The target is the anaerobic ribonucleoside-triphosphate reductase-activating protein from Clostridiaceae.

Target sequence: MIRIAGIIKESITDGEGLRLVVFAQGCKHQCPGCHNPDTHPFEGGSTIQKEEIIEMILENPLLDGITFSGGDPFFQVEAFLQLSLLIREKVTPHFPHFTIMAYTGFTYEKLMESSPIYSPLLNEIDVLIDGPYIQSQRTMDLNFIGSVNQRILNMKETLIQQKPVLYSM

Starting minibinder sequence: NIEKDAEEQADLFEARLSDSQKKEMIKKVERMLKEFEAMKIGKGQNKGKYSPKVTIEALRILKRKLSQ

The predicted pose of the binder on its target:
Amino acid sequence: MIRIAGIIKESITDGEGLRLVVFAQGCKHQCPGCHNPDTHPFEGGSTIQKEEIIEMILENPLLDGITFSGGDPFFQVEAFLQLSLLIREKVTPHFPHFTIMAYTGFTYEKLMESSPIYSPLLNEIDVLIDGPYIQSQRTMDLNFIGSVNQRILNMKETLIQQKPVLYSM
Amino acid sequence: NIEKDAEEQADLFEARLSDSQKKEMIKKVERMLKEFEAMKIGKGQNKGKYSPKVTIEALRILKRKLSQ
């Protein structure tokens, strides 16, 4: 069960390519000017089973991937890990280029420093957009970040090199 | 630089999609345009990071490029 604020089945503005977007419910970052303040309460939203999300993915062979957004998926790390593992089991064999992207208000460094519970999910994420939204650094470019302090990380290379490696589109 | 970024997205679709898949993608883009146009007049809820105006601009560029 995953607590969500909503799902957009097809988006071209929430990552590279055509993506299914899962908006996680719950966030403690309290960024001023946040685009999704309704996603902050942990008791809000609704629940969905990971199998329902898999069905939505398989119904649309044009999808390039899935994006975890909304509040912050790292406040539901086990639920998003189990979804990611199910995607690798049920989707990736049929769509080997299918990518997992995630937004987080944490940084890669803070996730790695704070607890080993985040590493399994980080290992499943292809592209991480990390960093808090900072309103004074807002950008209107269609480059999938909300403020210029945020980074787009190639997670496979980041984990191999043990330092942030920027993703190039 | 919305036009450049949207053209980069369109290039990804051109590289991946067959001719029949491009036709299907164009239909999806047309549906998305209708949804975002309705959001501009208060119909529907925008959950995305970008305003409906920005999203509509990107979708129009994508449709134009895929229709060539």

All structures and binding outcomes here are computed predictions, not experimental measurements.

The first candidate takes the starting design as its template and swaps F to A at position 13 and M to F at position 32. F13, in helix 1, packs against target I12, G17 and L18, and M32, in helix 2, against target E10. With these swaps, predicted affinity falls sharply. No reliable pose emerges, plausibly because alanine leaves a hydrophobic patch uncovered, although F32 may contribute. The template is kept unless a candidate improves on it.

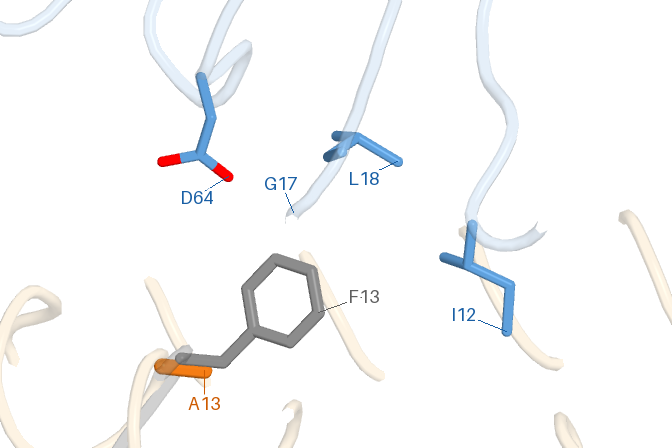
F to A at position 13, overlaid on the template pose, with the old side chain gray, the new one orange and target I12, G17, L18 and D64 blue. These views use one predicted model apiece and draw its polar contacts as dashes; a bond that most other predictions lack is treated as absent in the text.

The next candidate swaps E to D at position 8 and L to A at position 59. E8, in helix 1, has no steady partner, while L59, in helix 3, rests on target I12. The effect is to reduce modelled binding greatly. The binder cannot be placed with confidence, and lost hydrophobic cover over target I12 is the likelier cause.

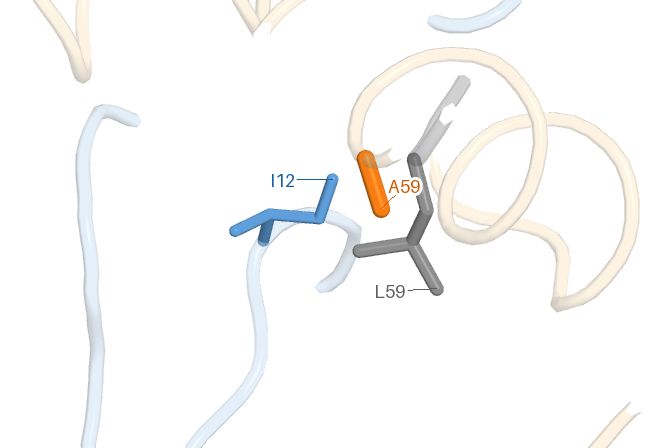
L to A at position 59, overlaid on the template pose beside target I12.

Three loop swaps follow: N to R at position 1, K to S at position 49 and Y to D at position 50. The N1 backbone hydrogen-bonds to target D141, and K49 touches target Y103. Y50 lies against target T13 and L142 and bonds to the backbone of D141, N143 and F144. Predicted affinity registers as far down. The pose is uncertain; aspartate probably cannot replace tyrosine's reach and packing, though that swap is not isolated.

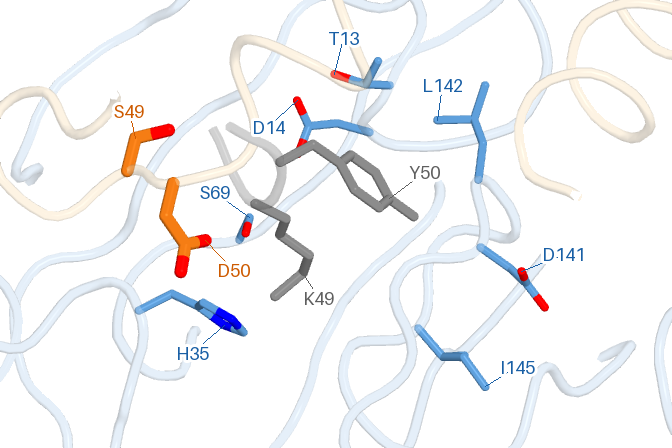
Y to D at position 50 and K to S at position 49, overlaid near target T13, D14, D141 and L142.

Another candidate swaps E to V at position 24, K to Y at position 28 and K to V at position 47. In helix 2, E24 and K28 touch target L62, and K28 forms a salt bridge with target E10. Loop residue K47 meets target G6 and F23. With these swaps, predicted affinity falls.

V24 has no steady contact, V47 only grazes target A5 and G6, and Y28 meets target E10, E59 and N60, bonding to the E59 backbone. The pose shifts, bringing binder F36 onto target I8 and binder A58 onto target I12, while binder N1 and D5 release target D141 and L142. These losses and the missing salt bridge seem to outweigh the gains.

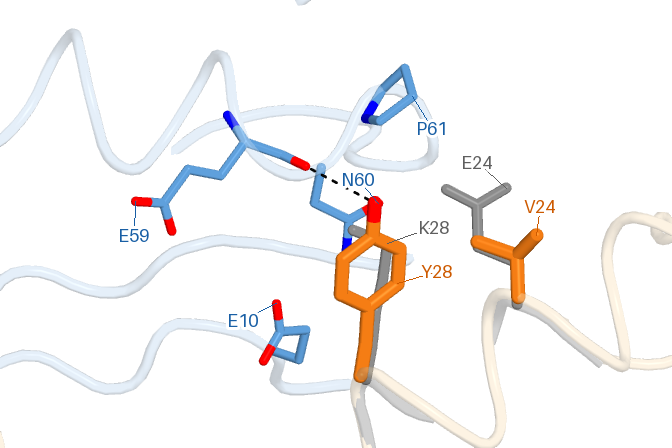
K to Y at position 28 and E to V at position 24, with the template overlaid on the new pose near target E10, E59, N60 and P61.

Next come D to N at position 5, F to E at position 13 and L to W at position 59. D5, in helix 1, touches target L142 and bonds to its backbone, while F13 and L59 share target I12. Their effect is to reduce expected binding severely. No dependable pose results. Charge on a hydrophobic patch, or crowding by tryptophan, could be responsible.

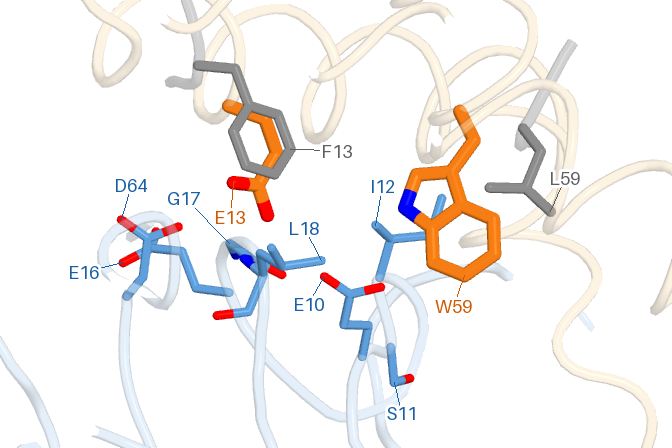
F to E at position 13 and L to W at position 59, overlaid near target I12, G17 and L18.

Within helix 1, a candidate swaps A to R at position 6, L to H at position 12 and F to G at position 13. A6 grazes target L142, L12 touches target E16, and F13 covers target I12, G17 and L18. Computed affinity comes out far lower. The placement is unresolved, but glycine removes the ring and may loosen the helix. All three replacements of F13 accompany large losses, always alongside other swaps.

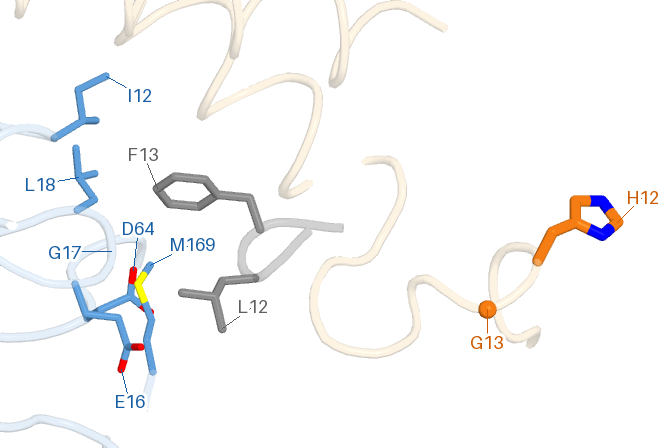
F to G at position 13 and L to H at position 12, overlaid near target I12, E16, G17 and L18.

The following candidate swaps A to I at position 6, K to E at position 47 and Y to R at position 50. A6 skims target L142, K47 meets target G6 and F23, and Y50 holds target T13 and the D141 to F144 loop. With these swaps, modelled affinity drops steeply. No pose is trustworthy, and removal of the tyrosine is again a plausible cause.

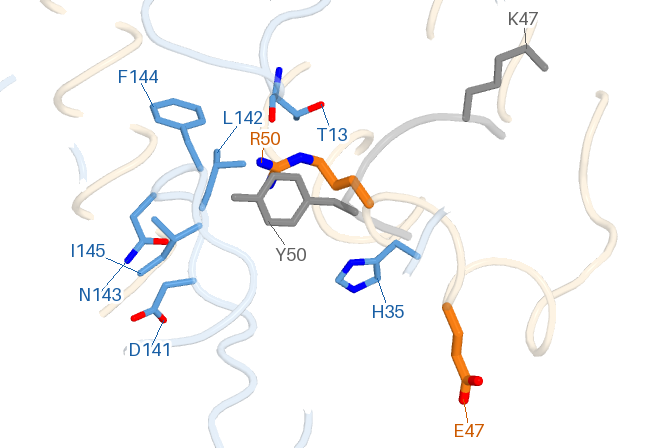
Y to R at position 50 and K to E at position 47, overlaid near target T13, H35 and D141 to F144.

D to P at position 5 is then paired with R to K at position 31. D5 bonds to the target L142 backbone, and R31, in helix 2, forms a salt bridge with target E10. What the pair does to predicted binding is reduce it greatly. The new contacts are uncertain, but proline may distort helix 1, whereas lysine at least preserves the charge.

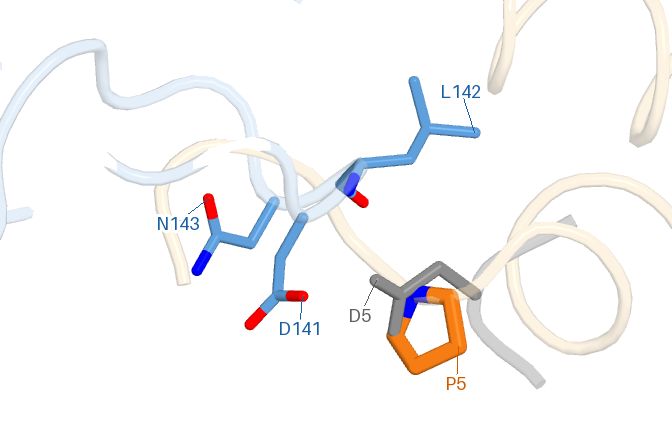
D to P at position 5, overlaid near target D141, L142 and N143.

The next swaps are R to Y at position 16 and A to L at position 58. R16, in helix 1, forms a salt bridge with target D64, and A58, in helix 3, brushes target I12 and L142. Expected affinity registers as sharply down. The binder finds no convincing pose. Tyrosine cannot keep the charge pair, and leucine may crowd the interface.

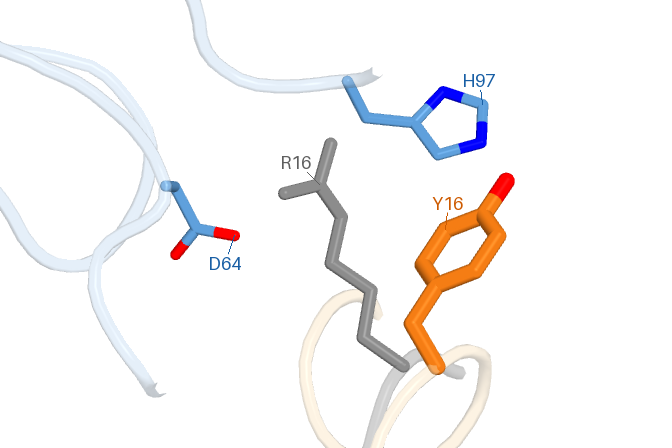
R to Y at position 16, overlaid near target D64 and H97.

Another candidate swaps R to M at position 16 and K to Q at position 49, residues that contact target D64 and Y103 respectively. With both swaps, predicted affinity falls a long way. No clear pose emerges. Two positive charges disappear, and losing the one paired with target D64 is a reasonable explanation.

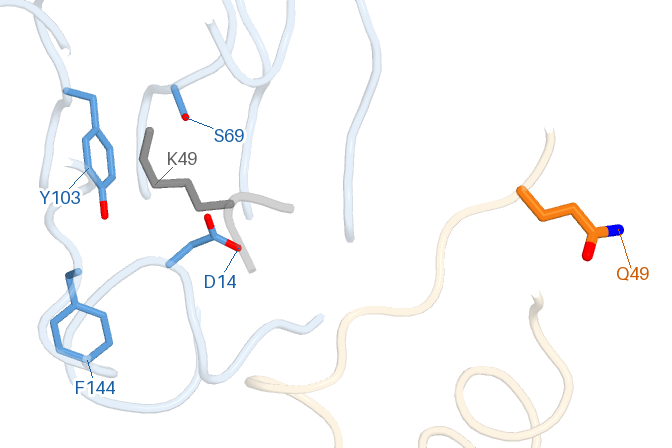
K to Q at position 49, overlaid near target D14, S69, Y103 and F144.

R to K at position 16 is next combined with K to Q at position 47 and V to I at position 54. R16 pairs with target D64, K47 meets target G6 and F23, and V54, in helix 3, grazes target M140. The effect is to reduce computed binding heavily. The pose is again unreliable. Since lysine retains the charge, arginine's reach or shape may matter, though either companion swap could be responsible.

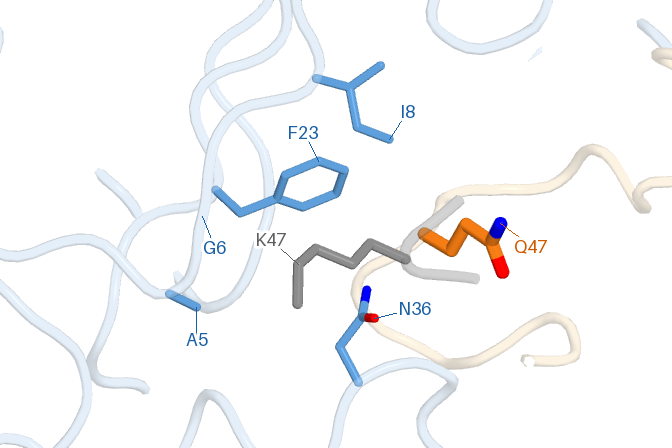
K to Q at position 47, overlaid near target A5, G6, I8, F23 and N36.

A further candidate swaps L to F at position 17, K to D at position 28 and K to F at position 49. Loop residue L17 brushes target L62, K28 pairs with target E10, and K49 touches target Y103. Modelled affinity comes out far down. No placement is secure; aspartate probably turns attraction to target E10 into repulsion.

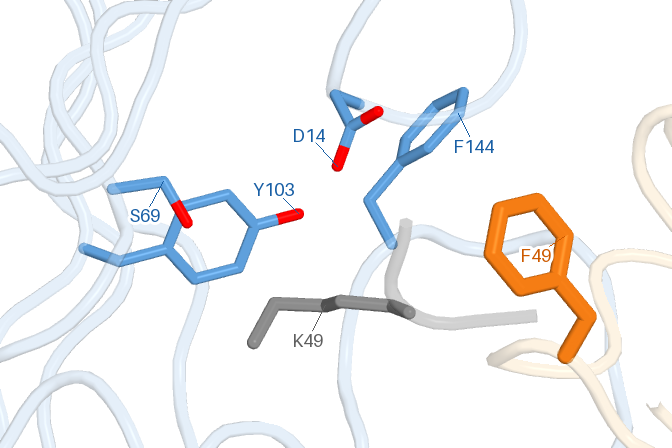
K to F at position 49, overlaid near target D14, S69, Y103 and F144.

Next come L to F at position 12 and K to L at position 47. L12 rests on target E16, and K47 on target G6 and F23. With these swaps, predicted affinity rises sharply, and this candidate becomes the template.

F12 spans target E16, G17 and D64. L47 keeps the old packing and adds a hydrogen bond from its backbone to target N36, while binder K49 gains target H35. Broader coverage by the ring and a better seated loop may both contribute.

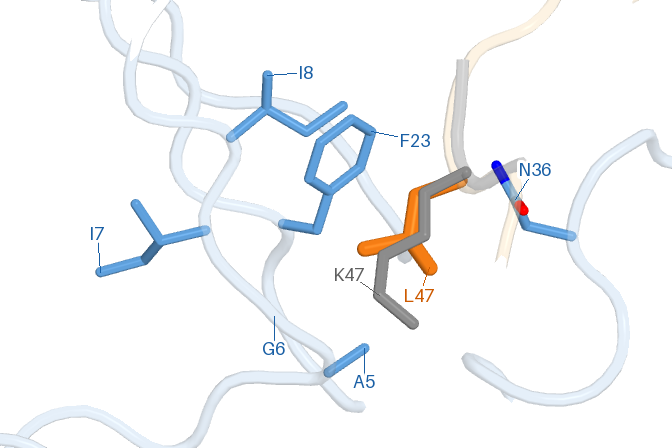
K to L at position 47, beside target A5, G6, I7, I8, F23 and N36.

On this template, a candidate swaps D to F at position 5, G to A at position 42 and K to L at position 49. D5 bonds to the target L142 backbone but sits near the like charge of target D141. G42, in helix 2, has no steady contact, and K49 touches target H35, Y103 and F144. The effect is to improve predicted binding, and all three swaps are carried forward.

F5 nestles against target I12, T13, L142 and F144. L49 touches target F144 and bonds through its backbone to target D14, while A42 stays off the interface. Binder I2 and V54 also gain target L142. Trading charge repulsion for hydrophobic packing plausibly helps, although no swap is isolated.

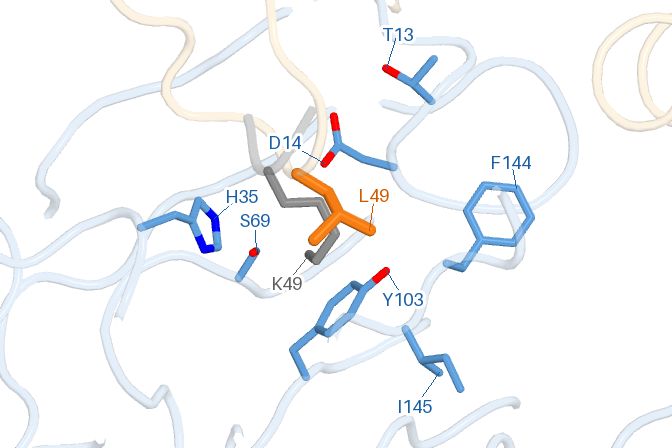
K to L at position 49, beside target D14, H35, Y103 and F144.

The following candidate swaps F to Y at position 36, I to A at position 41 and T to I at position 55. F36 and I41, in helix 2, lack steady contacts, and T55, in helix 3, only skims target T13. Computed affinity registers as up, making this the template.

I55 packs against target T13, Y36 grazes target I8, and A41 has no steady partner. Binder L49 gains target G146 but loses its bond to target D14. A snugger fit at target T13 may help, but these small changes explain the gain only partly.

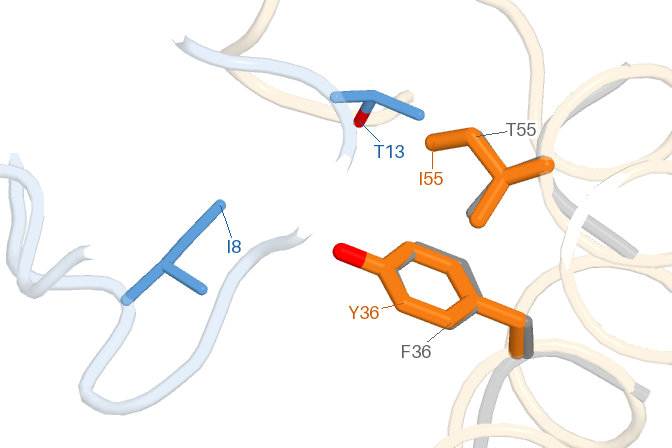
T to I at position 55 and F to Y at position 36, beside target I8 and T13.

Another candidate swaps F to R at position 12 and L to K at position 47. F12 covers target E16, G17 and D64, while L47 meets target G6 and F23 and bonds to target N36. With these swaps, predicted affinity stays about where it was, and the template is retained.

R12 packs and forms a salt bridge with target E16 and bonds to the target M169 backbone, perhaps compensating for the lost ring. K47 touches target A5, G6 and F23 and keeps the backbone bond to N36, which therefore does not require leucine.

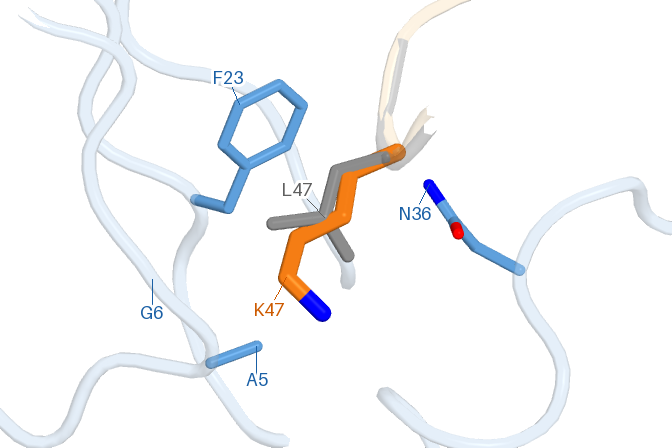
L to K at position 47, beside target A5, G6, F23 and N36.

The best design overall carries F5, F12, Y36, A41, A42, L47, L49 and I55. Its interface is confidently modelled, and its predicted binding is far better than that of the start.

Final sequence: NIEKFAEEQADFFEARLSDSQKKEMIKKVERMLKEYEAMKAAKGQNLGLYSPKVIIEALRILKRKLSQ

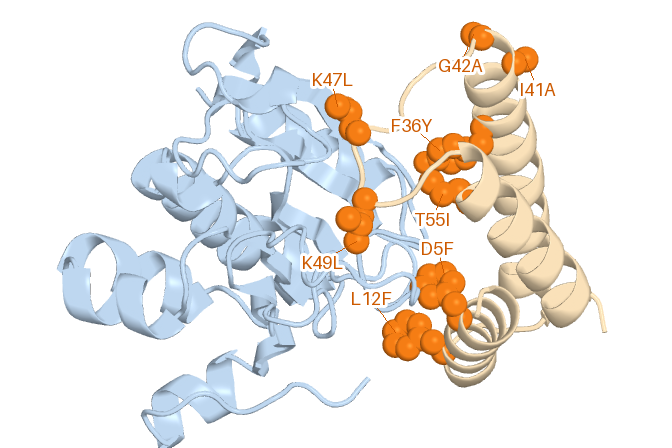
The final complex, with the target pale blue, the binder pale orange and side chains that differ from the start as orange spheres.

The predictions favor a binder that covers the target's loops around I12 and L142 with hydrophobic side chains: phenylalanine at binder positions 5 and 13, and aliphatic residues at 2, 54, 55, 59 and 62. Polar anchors complete the interface. Binder Y50 bonds to the backbone of target N143 and F144, and binder Q9, never varied, to that of target I12, G15 and G17. Arginine at 16 pairs with target D64, and lysine at 28 with target E10.

Binder positions 12 and 47 allow some choice, since phenylalanine with leucine and arginine with lysine fare about equally, and leucine at 49 fits against target F144. The predictions disfavor small or acidic residues at 13, charged replacements for Y50, alanine or tryptophan at 59, proline at 5, and replacing R16 or K28. Because every candidate combines swaps, each preference for a single position remains an inference.